The target was an HTH domain-containing protein from Bacteroidota.

Target sequence: MSNNSISKLDYLNQLIRTKATGSPERLAKKMAVCKRSVFSYLDILRELGAKIAYDQYKKTYYYEEAGTFNFKFQKES

Starting nanobody, numbered sequentially along the chain: QVQLVETGGGLVQPGGSLRLSCTASGFSSDFELGTWYRQAPGKQRELVAVILLSNGGTNYTDSVRGRFTISRDNTKNMVYLQMNSLKPEDTAVYYCNVDPNESWGQGTQVTVSS

Structure prediction before any mutation:
Amino acid sequence: MSNNSISKLDYLNQLIRTKATGSPERLAKKMAVCKRSVFSYLDILRELGAKIAYDQYKKTYYYEEAGTFNFKFQKES
Amino acid sequence: QVQLVETGGGLVQPGGSLRLSCTASGFSSDFELGTWYRQAPGKQRELVAVILLSNGGTNYTDSVRGRFTISRDNTKNMVYLQMNSLKPEDTAVYYCNVDPNESWGQGTQVTVSS
């Protein structure tokens, strides 16, 4: 079974938390989206309150404030 | 080719409730992100809520947290927004989306006034 159960937005959150995104170009490849979509996903996280910066030397996005950005699971039934 | 149809808007008094529905069609069955945005007159479109379609995880902007609930029905390609405790500042055209690359639908008007 492929690893398709994780949302691209949640995957992006995990990569930012672990400082493992790479450059925008590499991140787009990791997420299997175009670079425009990477920026759209980043904008969504920022609108939800995340403070995200880019480290040009480490080639990674990271959260400026130590803490966990989380999605809350809710039961559908 | 993706078609997004928002329904459920209307005129409601402050403190009232509405439930918005989003139907997405014309694409492969695998979409991963449900979102609601809104746009008030003279303002930029702003995010309201997200739901991860893979696991049902949700998040909200601070302006609606605790009052709005986003939900999904993957078997029908439906995304919903339950809006409770509505305020005049919630007045806007509400738009859904299922992929950041998709075009917007026409939206549904929500008007909260006495």

All structures and binding effects described here were predicted by computation, not measured.

## T58Y

Binder T58, in CDR2, hydrogen-bonded to the backbone of target K72 and rested against Q74. Modelled against the target, T58Y gained affinity and became the best design so far. Tyrosine kept the backbone-to-backbone bond and lay across target K72, F73 and Q74, while binder N55 gained a hydrogen bond to target D10. The broad ring probably covered more of this loop than threonine could.

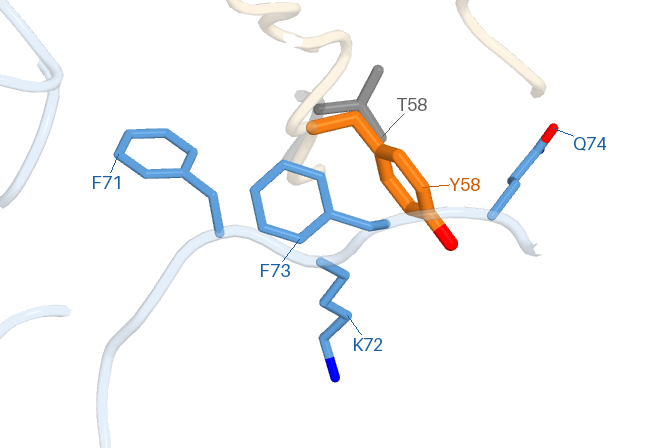
T58Y beside target F71 to Q74, with the old side chain gray, the new one orange and target residues blue. In every panel, a dashed line is a polar contact in that particular model; some don't hold up in repeat predictions, and the text doesn't count them.

## E32L+L52W

Binder E32, in CDR1, touched target S7 and K8 and bonded to the K8 backbone, while CDR2's L52 contacted target L9, D10 and F71. According to the prediction, E32L+L52W made the binder far worse at holding the target, and it was dropped. No reliable complex emerged. Leucine may have removed a useful polar contact, or tryptophan may have crowded a snug site.

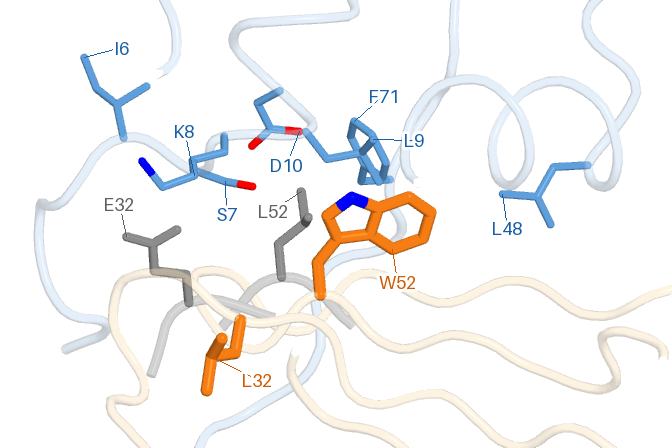
E32L+L52W near target I6 to D10, L48 and F71.

## S54K+P100I

Binder S54 grazed target S5 to S7, and P100, in CDR3, sat against the target helix at S40, Y41 and I44. My reading of the prediction was that S54K+P100I strengthened binding, and both replacements were carried forward. K54 reached the backbone of target N4, and I100 retained S40 and Y41. Binder E102 gained a salt bridge to target R36, although binder N55 and N101 lost hydrogen bonds. Lysine's reach or a shift in CDR3 could have accounted for the gain.

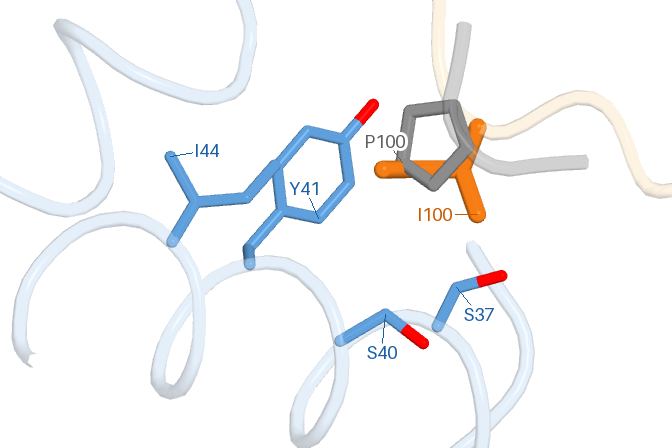
P100I beside target S37, S40, Y41 and I44.

## Y58T+I100L

Binder Y58 covered target K72 to Q74, and I100 touched target S40 and Y41. The variant Y58T+I100L showed a large loss in predicted affinity and was set aside. L100 kept those contacts and added target I44, but T58 only skimmed the loop, without the K72 backbone bond. Losing the ring seemed the likelier cause.

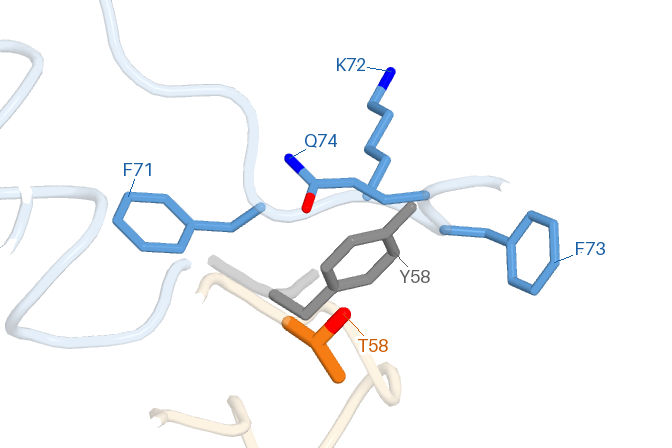
Y58T beside target F71 to Q74.

## K54R+Y58K

Binder K54 bonded to the backbone of target N4, and Y58 lay along target K72 to Q74. The variant K54R+Y58K was predicted to hold the target far less well and was discarded. R54 preserved the N4 bond, whereas K58 merely brushed target Q74 and E76. Binder L33 and V50 also lost hydrophobic contacts. A flexible, charged chain was probably a poor substitute for the flat ring.

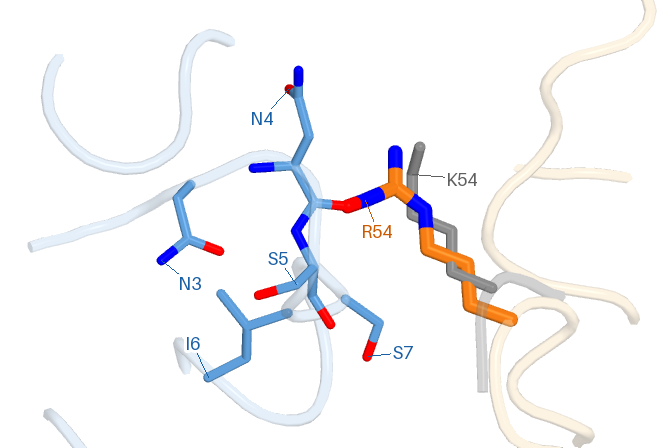
K54R beside target N3 to S7.

## E32D+N55D

Binder E32 touched target S7 and bonded to the K8 backbone, while N55 leaned on target F73. Judging from the model, E32D+N55D strengthened binding, and it became the best design so far. D32 kept the K8 bond and added a hydrogen bond to target S7. Binder framework residue I70 gained a backbone bond to target Q74. D55 still touched F73 but brought its negative charge near target D10, so the shorter acid at 32 was the more plausible, though unproven, contributor.

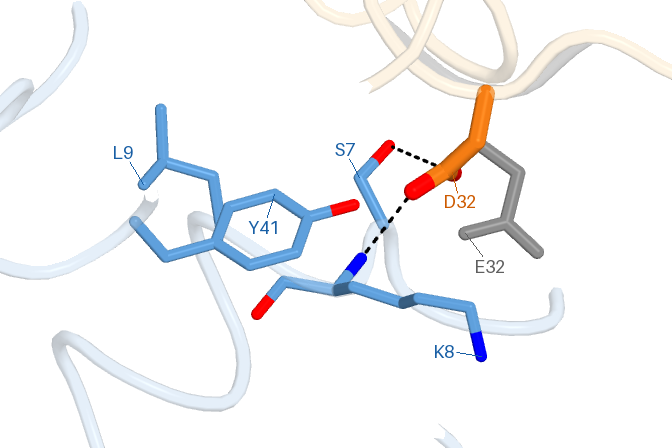
E32D beside target S7, K8, L9 and Y41.

## V50L+L53I

In CDR2, binder V50 contacted target L48, and L53 grazed target S7. Computed affinity fell with V50L+L53I, so neither replacement was kept. L50 reached target L9 and F71 as well as L48, but I53 made no stable contact and binder framework residue L47 lost target I44. The extra bulk may have displaced neighbouring packing, though the contacts did not clearly explain the loss.

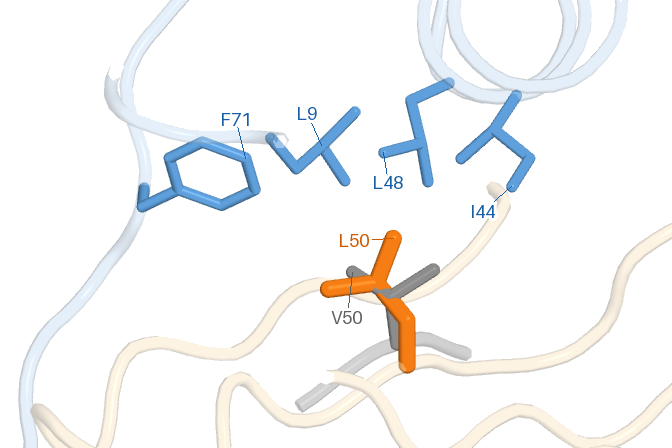
V50L among target L9, I44, L48 and F71.

## L52V+G56N

Binder L52 nestled among target S7, L9, D10 and F71, while G56 lightly touched target K72 to Q74. According to the prediction, L52V+G56N left the binder much worse at holding the target, and it was dropped. V52 no longer reached D10, N56 found no steady partner, and binder Y58 lost its hold on target K72. A shorter side chain at 52, or the loss of glycine's backbone freedom, may have unseated CDR2.

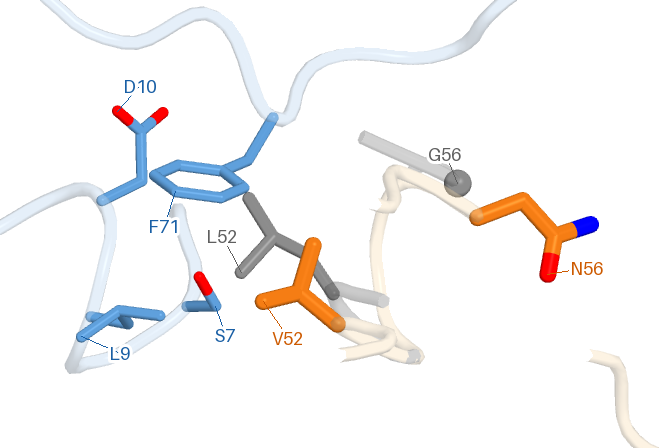
L52V+G56N, shown with target S7, L9, D10 and F71.

## L53R+N59D

Binder L53 brushed target S7, while N59 contacted target L48 and F71 and bonded to the N70 backbone. I took the prediction to mean that L53R+N59D weakened binding, and it was not kept. R53 bonded to S7 through its backbone, but D59 lost the N70 bond and binder Y58 lost its bond to target K72. Aspartate lacks asparagine's side-chain hydrogen-bond donor, which may have mattered here.

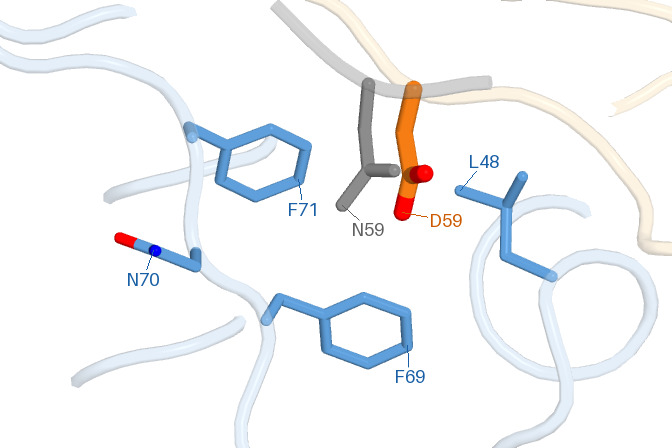
N59D beside target L48 and F69 to F71.

## I100V

Binder I100 rested on target S40 and Y41. Modelled against the target, I100V showed essentially no change in affinity, so isoleucine stayed. Valine kept both contacts and added target S37, suggesting that this helix surface did not need isoleucine's extra carbon.

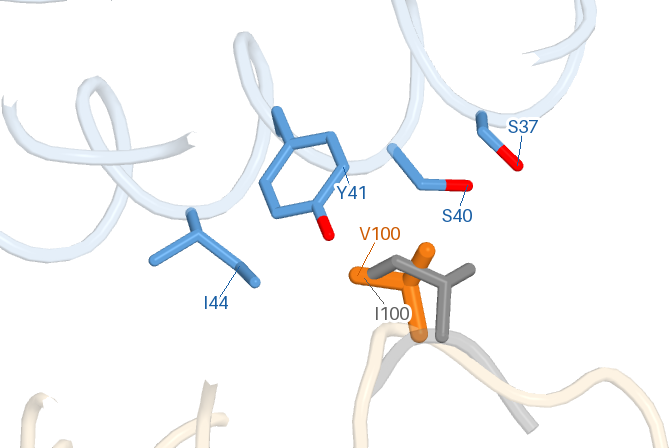
I100V beside target S37, S40, Y41 and I44.

## I51R+L52V

Binder I51, in CDR2, had only glancing contact with target Q74, while L52 touched target S7, L9, D10 and F71. The prediction made I51R+L52V far worse at holding the target, and it was discarded. There was no dependable bound structure to inspect. Position 51 usually faces into a nanobody's core, so arginine may have disturbed the fold, and valine may have underfilled the neighbouring site.

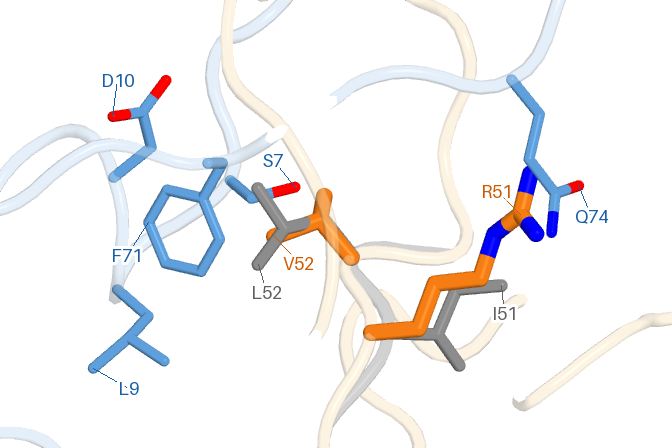
I51R+L52V laid onto the earlier design's pose, with target S7, L9, D10, F71 and Q74.

## Y58S+I100L

Binder Y58 spanned target K72 to Q74, and I100 met target S40 and Y41. My expectation from the model was that Y58S+I100L weakened binding, so it was set aside. S58 made a backbone bond with target Q74 instead of K72, and L100 traded S40 for S37. Binder D55 and I70 also came away from the target loop, which serine was probably too small to cover.

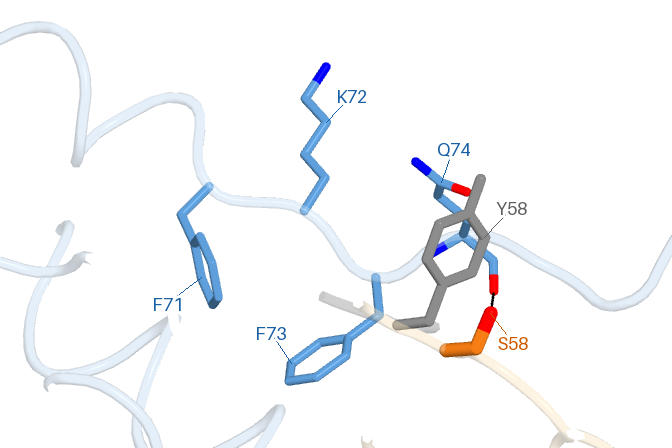
Y58S beside target F71 to Q74.

## D32N+Y58S

Binder D32 hydrogen-bonded to target S7 and the K8 backbone, while Y58 held target K72 to Q74. Predicted affinity dropped sharply for D32N+Y58S, and it was not kept. N32 still touched K8 but lost both bonds, and S58 hardly met the loop. Loosening two separate attachment points probably explained the size of the loss.

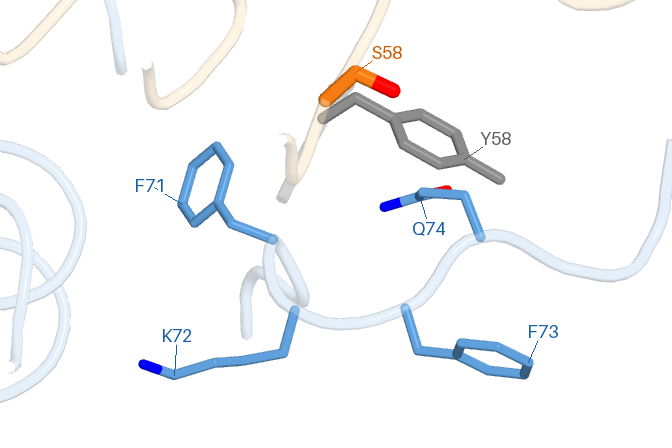
Y58S with target F71, K72, F73 and Q74.

## G56T

Binder G56 skimmed target K72, F73 and Q74. According to the prediction, G56T made the binder worse at holding the target, so glycine stayed. T56 gained packing and a backbone bond with Q74, but binder D55 lost target F73. A branched residue may have restricted the CDR2 turn enough to outweigh the new contacts.

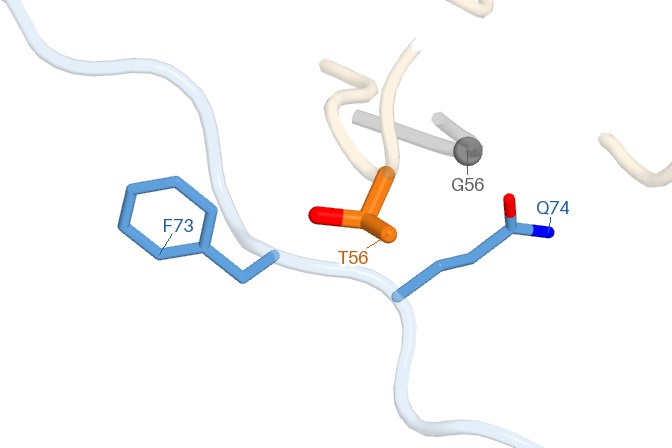
G56T beside target F73 and Q74.

## D32N+Y58D

Binder D32 bonded to target S7 and K8, and Y58 paired with the backbone of target K72. I read the model as saying that D32N+Y58D greatly weakened binding, and it was dropped. Both new residues made only faint contact, and D58 formed no salt bridge with K72. This suggested that an opposite charge could not stand in for aromatic packing, although D32N may have shared the blame.

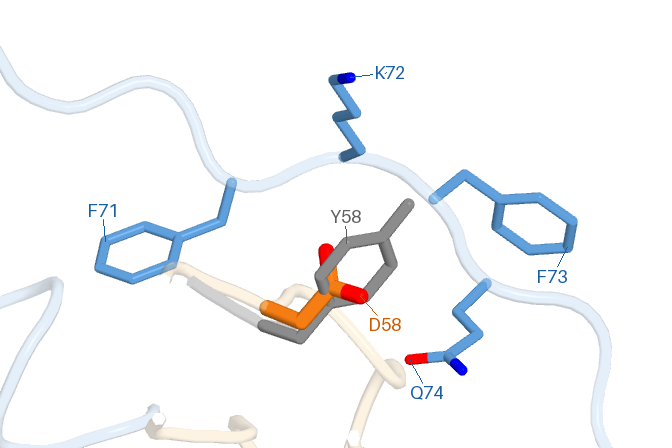
Y58D beside target F71 to Q74.

## L53Y+G57K

Binder L53 grazed target S7, and G57, also in CDR2, grazed target F71 to F73. The variant L53Y+G57K lost computed affinity and was not carried forward. Y53 remained peripheral, while K57 lay against F71 to F73 and formed a salt bridge with target D10. Binder I70 lost its bond to target Q74, but the largely favorable contact changes left the result unexplained.

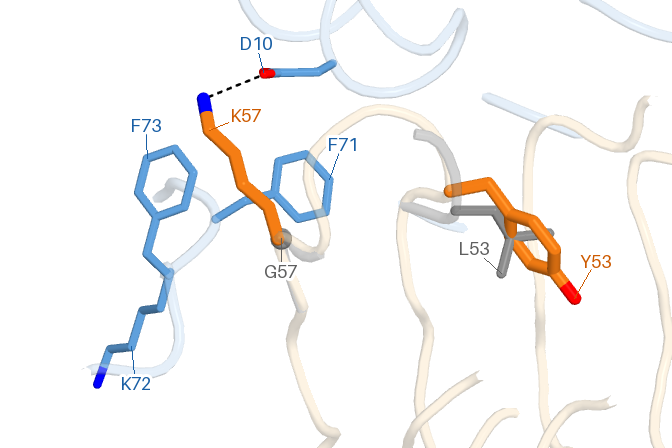
L53Y+G57K near target D10 and F71 to F73.

## V50W+D55Y

Binder V50 touched target L48, while D55 contacted target F73 near the like-charged D10. The variant V50W+D55Y was predicted to hold the target far less well and was discarded. No credible complex was obtained. Either large ring could have crowded the interface.

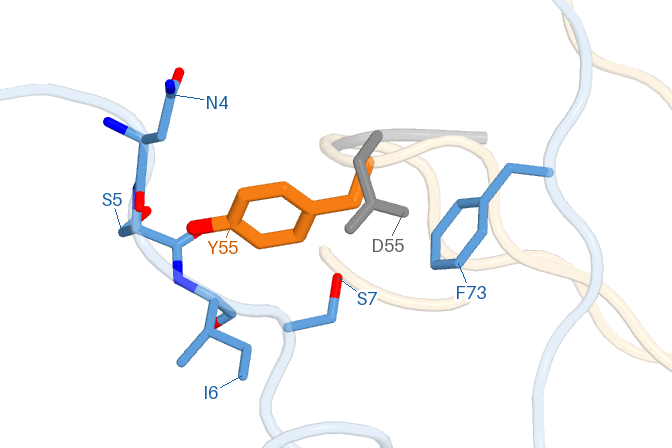
D55Y laid onto the earlier design's pose, with target N4 to S7 and F73.

## What the predictions favored

The best design overall carried E32D+S54K+N55D+T58Y+P100I. It had a confidently modelled interface and was predicted to bind far better than the starting nanobody.

Final sequence: QVQLVETGGGLVQPGGSLRLSCTASGFSSDFDLGTWYRQAPGKQRELVAVILLKDGGYNYTDSVRGRFTISRDNTKNMVYLQMNSLKPEDTAVYYCNVDINESWGQGTQVTVSS

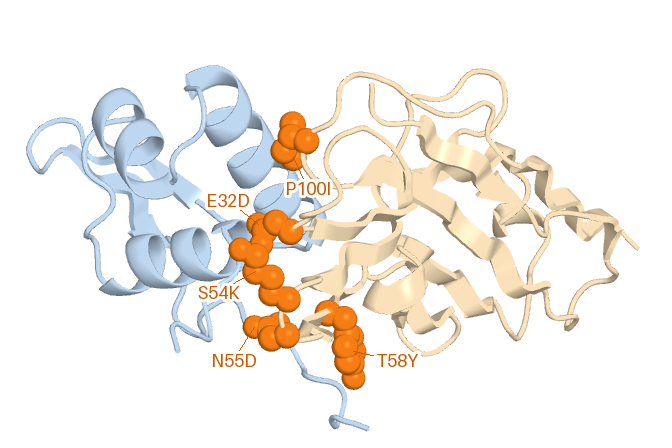
The final complex, with the target pale blue, the binder pale orange and side chains that differ from the start as orange spheres.

The predictions favored an aromatic ring at binder position 58, lying over target K72 to Q74 and supported by backbone pairing. Tyrosine helped on its own, and every variant that removed it fared worse, though each carried another replacement. Asparagine suited binder position 59, bonding to the target N70 backbone, as did a short acid at 32, bonding to target S7 and K8.

The target's hydrophobic surface at L9, I44, L48 and F71 was best met by moderate aliphatic side chains: binder L33, L47, V50 and L52. Isoleucine or valine served at binder position 100 against target S40 and Y41, with binder E102 pairing with target R36. Binder K54, which bonded to target S5 in the final model, and D55 were never tested alone.

The predictions argued against replacing glycine at binder position 56. From paired replacements only, they also discouraged enlarging 50, resizing 52, putting arginine at 51, removing the charge at 32, or placing an acid at 59. Added contacts alone did not ensure a predicted gain, and the favored designs kept CDR2 seated along the target's K72 to Q74 loop.